# A nanobody against the PrpR N-terminal domain

The surface this nanobody covers combines a helix rich in aromatic side chains with neighbouring loops that offer polar groups and exposed backbone. It belongs to a PrpR N-terminal domain-containing protein from Clostridioides difficile. All structures and binding changes here are computed predictions, not experimental observations.

Target: MKEILVIAPTKGTYEKSIHIVKKNKYTNIDVVFGNLKEGIPLAEKSINHGTRIIISRGGTYNMLKATYNIPIVEIKVDAYDIIKSYKEVKKFQRTIWNNWI

Starting nanobody: QVQLVESGGGLVQAGGSLRLSCAASGRTLGILAMGWFRQAPGKEREFVAAISVSGGTTYYADSVKGRFTISRDNAKNTVYLQMNSLKPEDTAVYYCAAKYYSGSSSGFSTRDYWGQGTQVTVSS

Numbering is sequential along each chain, not an antibody scheme. Each design modifies the current lead, initially the starting nanobody, and its replacements are dropped unless it becomes the lead.

## S to H at position 54, K to Y at position 99

This variant shows sharply reduced predicted binding. In the lead, CDR2's S54 hydrogen-bonds to target E3, and CDR3's K99 to the backbone of target I96. The bulkier rings may fit poorly, but no reliable complex emerges to show how.

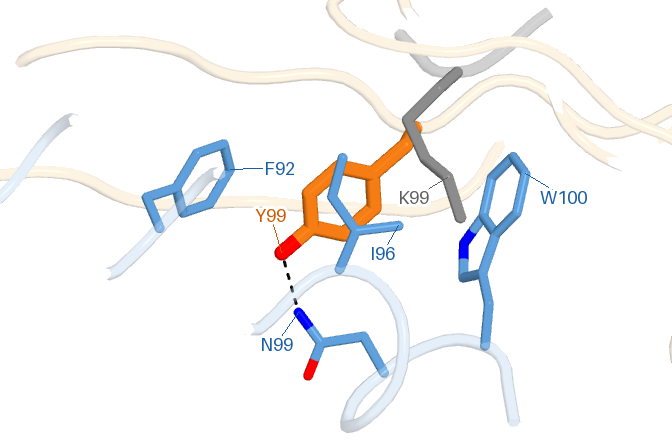
K to Y at position 99 near target F92, I96, N99 and W100, with the old side chain gray, the new orange and target residues blue. Only one of the repeated predictions is pictured each time, with dashes for its possible hydrogen bonds; the text counts only contacts that most of the models share.

## Y to S at position 59, Y to Q at position 100

Relative to the current lead, this pair makes an equivalent predicted binder, and is dropped. Serine in CDR2 still meets target W97 and I101, while glutamine in CDR3 only grazes target N69, as tyrosine did. Neither ring appears essential.

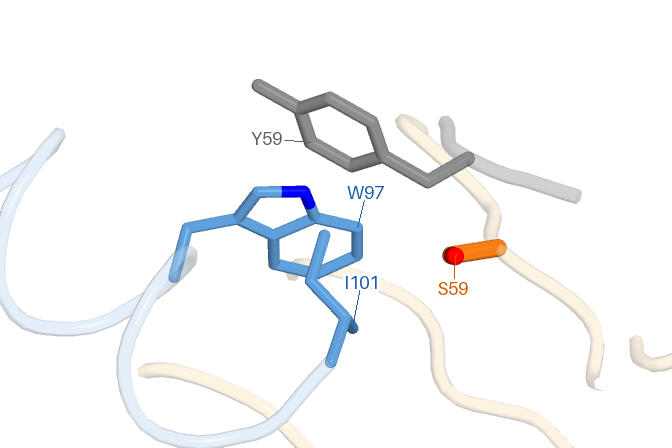
Y to S at position 59, with target W97 and I101.

## Y to L at position 59, Y to V at position 101

This variant is a weaker predicted binder, with no dependable pose. The lead's Y101, in CDR3, lies against target N69, I70, P71 and F92. Valine may be too short to cover that patch, though the leucine could also contribute.

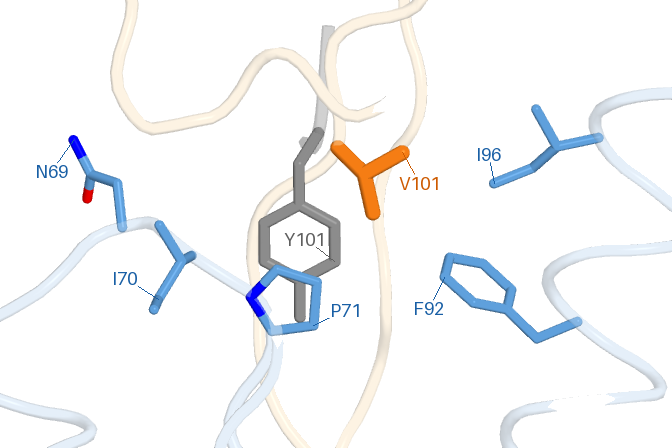
Y to V at position 101, with target N69, I70, P71, F92 and I96.

## Y to S at position 100, Y to F at position 101

This pair is neutral for predicted binding and is dropped. Binder S100 has no lasting target contact. Binder F101 keeps tyrosine's packing and its backbone hydrogen bond to target N69, so the hydroxyl seems dispensable.

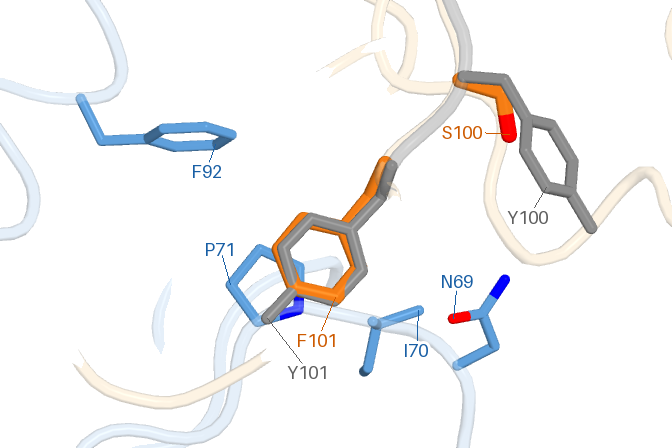
Y to S at position 100 and Y to F at position 101, with target N69, I70, P71 and F92.

## S to A at position 109, D to Y at position 112

The bottom line is much poorer predicted binding. In the lead's CDR3, S109 merely brushes target F92, whereas D112 hydrogen-bonds to target W100. Losing a carboxylate suited to the indole NH is a plausible cause, but the variant's placement is uncertain.

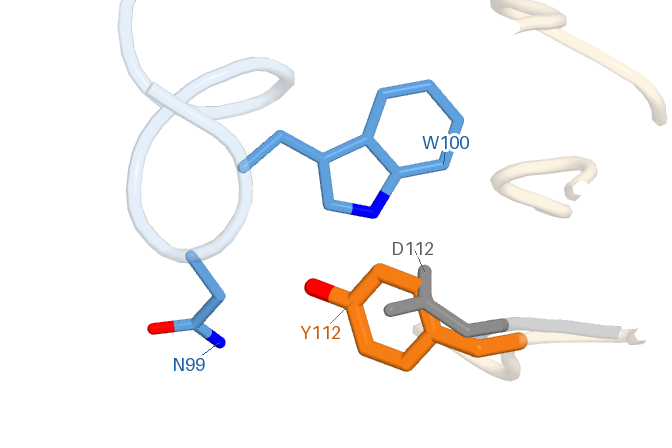
D to Y at position 112, laid onto the lead's pose, with target N99 and W100.

## K to Y at position 99, Y to W at position 100

This variant shows greatly reduced predicted binding and no trustworthy pose. Binder position 100 hardly engages the target, so suspicion falls on the recurring tyrosine at 99. It may not fit where flexible lysine lies along target I96 and W100.

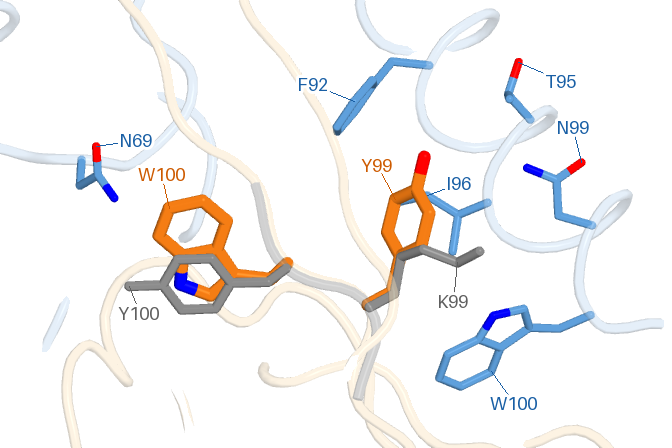
K to Y at position 99 and Y to W at position 100, with target N69, F92, T95, I96, N99 and W100.

## Y to F at position 101, G to R at position 103

These replacements make a far better predicted binder, which becomes the current lead. Binder F101 preserves tyrosine's contacts. In CDR3, where glycine made no stable contact, R103 rests on target K65 and hydrogen-bonds to the backbone of target K65 and I70. CDR1 also gains backbone hydrogen bonds to target R52.

Arginine's reach and hydrogen-bond donors suit exposed carbonyls. It probably contributes, since phenylalanine appeared earlier in a neutral design, but neither replacement is tested alone.

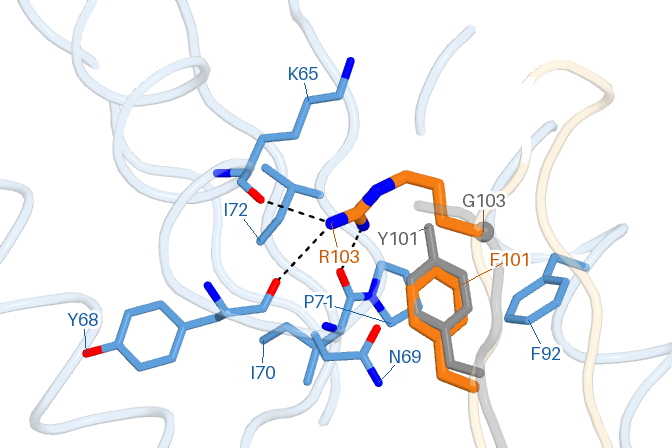
Y to F at position 101 and G to R at position 103, with target K65, Y68, N69, I70, P71, I72 and F92.

## L to W at position 29, F to Y at position 101

This variant is a weaker predicted binder than the new lead. W29 in CDR1 keeps leucine's contacts and adds target I47. However, binder Y101 loses target F92 and the backbone bond to N69, and binder R103 releases target I70. The restored hydroxyl may unsettle this arrangement.

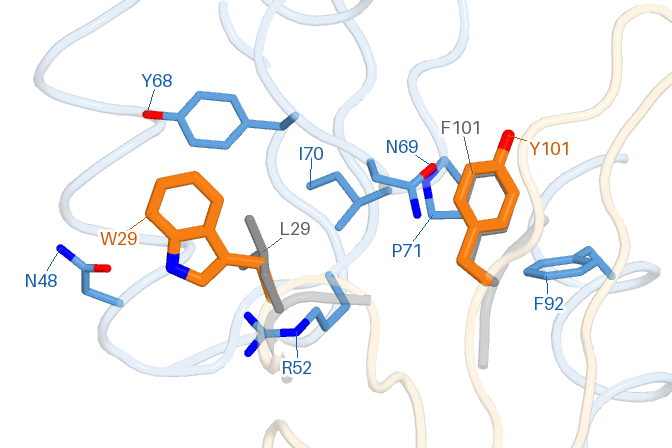
L to W at position 29 and F to Y at position 101, with target N48, R52, Y68, N69, I70, P71 and F92.

## L to G at position 29, K to R at position 99

This pair is strongly unfavorable for predicted binding. Binder R99 adds hydrogen bonds to the backbone of target I96 and N98, but binder G29 gives up leucine's packing on target Y68 and backbone bond to R52. Glycine may loosen CDR1, or arginine's bulk may offset its new bonds.

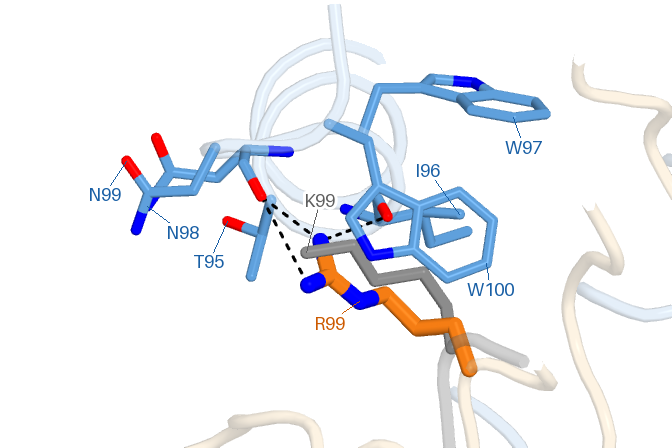
K to R at position 99, with target T95, I96, W97, N98, N99 and W100.

## M to I at position 34, F to Y at position 101

The upshot is poorer predicted binding. Either residue at CDR1 position 34 only skims target W100. Binder Y101 again loses target F92 and the bond to N69, and binder R103 its bond to target I70. The repetition points toward tyrosine.

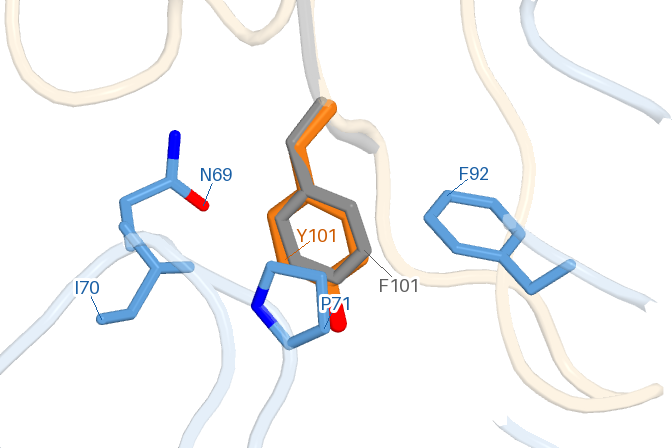
F to Y at position 101, with target N69, I70, P71 and F92.

## T to H at position 57, F to L at position 108

This variant shows reduced predicted binding. In CDR2, histidine forfeits threonine's hydrogen bonds to target E3 and most contact with W97. In CDR3, leucine keeps target P71 and F92 but misses V73, which the longer phenylalanine reaches. Either loss could matter.

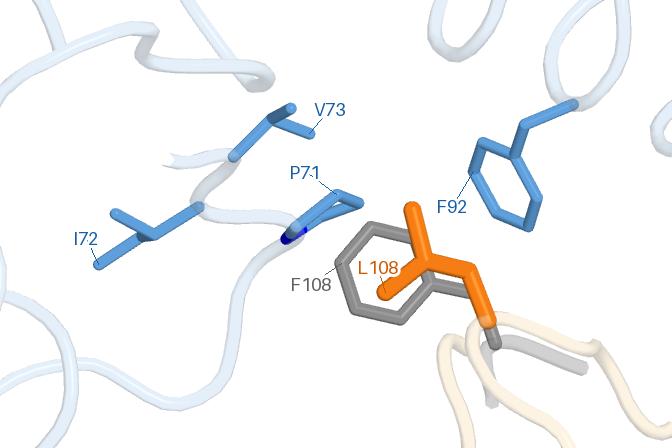
F to L at position 108, with target P71, I72, V73 and F92.

## Y to Q at position 59, F to D at position 101

This pair makes a much poorer predicted binder, with no convincing pose. Glutamine replaces the ring against target W97 and I101. Aspartate is the likelier problem, since it would put a charge against nonpolar target I70, P71 and F92.

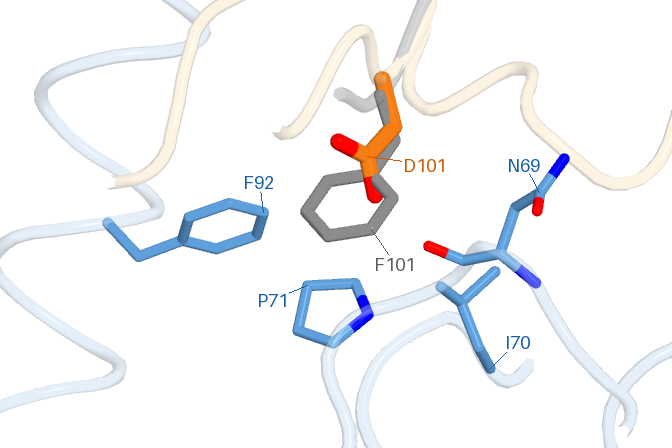
F to D at position 101, with target N69, I70, P71 and F92.

## F to L at position 101, T to M at position 110

This variant is a weaker predicted binder. M110 in CDR3 extends threonine's contact with target F92 to T95 and I96. Binder L101 keeps the nonpolar patch but loses target N69, suggesting that hydrophobicity alone cannot substitute for a ring.

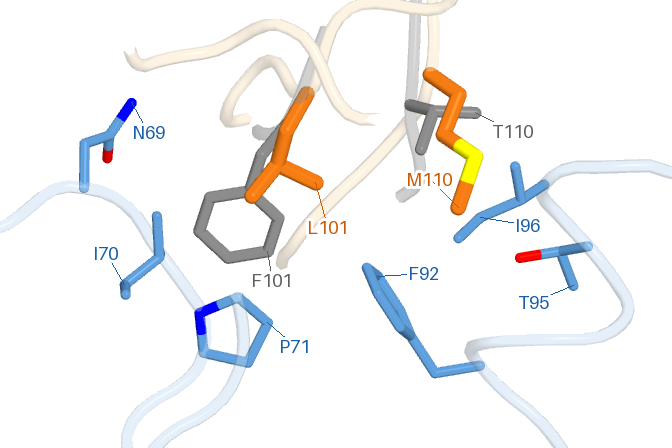
F to L at position 101 and T to M at position 110, with target N69, I70, P71, F92, T95 and I96.

## Y to Q at position 59, A to Q at position 97

This pair is unfavorable for predicted binding. Binder Q59 retains tyrosine's partners. In CDR3, Q97 adds a hydrogen bond to alanine's packing on target W100, but binder D112 loses that tryptophan entirely. Glutamine may displace a better partner.

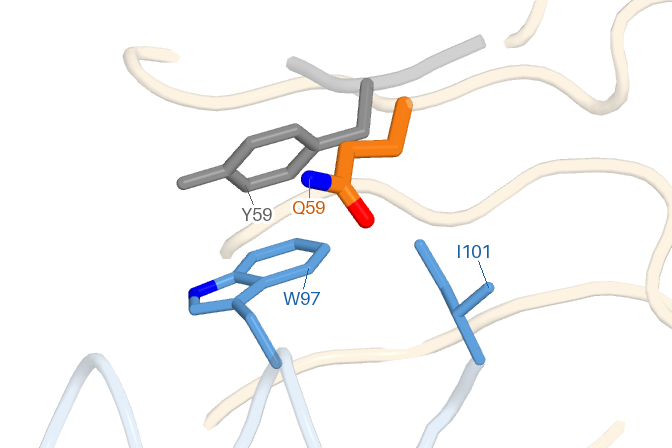
Y to Q at position 59, with target W97 and I101.

## G to S at position 56, S to Y at position 102

The result is improved predicted binding, and this design becomes the current lead. In CDR2, serine's hydroxyl allows hydrogen bonds to target E3 and N28, which glycine only approached. Y102 in CDR3, previously a serine without steady contact, just grazes target N69. The contacts favor S56 as the explanation without isolating it.

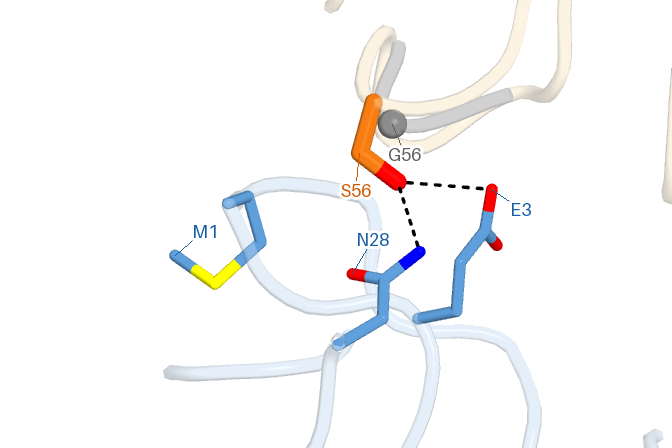
G to S at position 56, with target M1, E3 and N28.

## Y to R at position 59, F to Y at position 101

This variant shows sharply reduced predicted binding. Binder R59 keeps target I101 but loses W97, and nearby binder S52 loses target W97 and E3. Binder Y101 retains phenylalanine's contacts this time, so disruption of CDR2 may explain much of the drop.

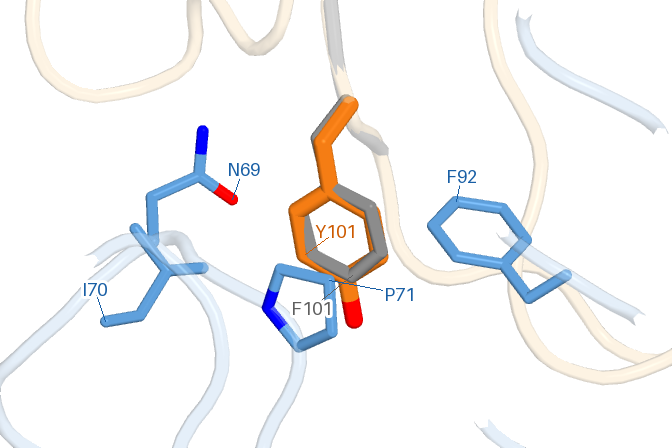
F to Y at position 101, with target N69, I70, P71 and F92.

## G to S at position 30, V to A at position 53

These replacements make a better predicted binder, which takes the lead. S30 in CDR1 hydrogen-bonds to the side chain and backbone of target N69, which glycine scarcely reached. A53 in CDR2 keeps valine's contacts with target G50 and R52. The added hydroxyl plausibly helps, though alanine may share the credit.

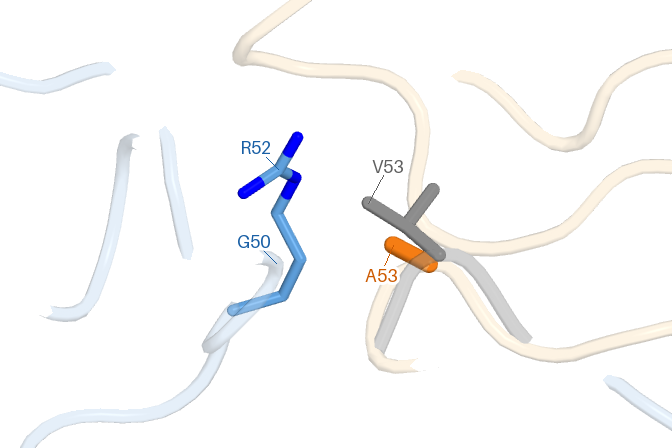
V to A at position 53, with target G50 and R52.

## What this target wants

That last design is the best overall, with far better predicted binding than the start and a confidently modelled interface. It carries S30, A53, S56, F101, Y102 and R103.

Final nanobody: QVQLVESGGGLVQAGGSLRLSCAASGRTLSILAMGWFRQAPGKEREFVAAISASGSTTYYADSVKGRFTISRDNAKNTVYLQMNSLKPEDTAVYYCAAKYFYRSSSGFSTRDYWGQGTQVTVSS

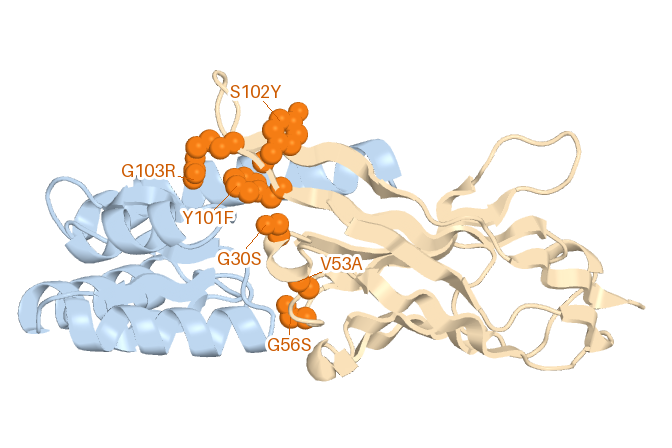
The final complex, with the target pale blue, the binder pale orange and side chains that differ from the start as orange spheres.

The predictions favor nonpolar cover for target P71 and F92, supplied by binder L32, F101 and F108. Target W100 is enclosed by binder F37, F47, A50, A97 and K99, with D112 accepting a hydrogen bond. Target W97 meets CDR2, where position 59 tolerates serine as well as tyrosine.

Around the edges, they favor small hydroxyl side chains: binder S52, S54, S56 and T57 near target E3, and binder S30 beside target N69. Arginine at binder position 103 reaches target K65, although its hydrogen bonds do not persist in the final model.

The predictions argue against bulkier residues at binder positions 97, 99 and 112, glycine at 29, arginine at 59, and smaller or charged residues at 101. Once R103 is present, they also prefer phenylalanine to tyrosine at 101. Because every replacement comes paired with another, these single-position preferences remain inferences.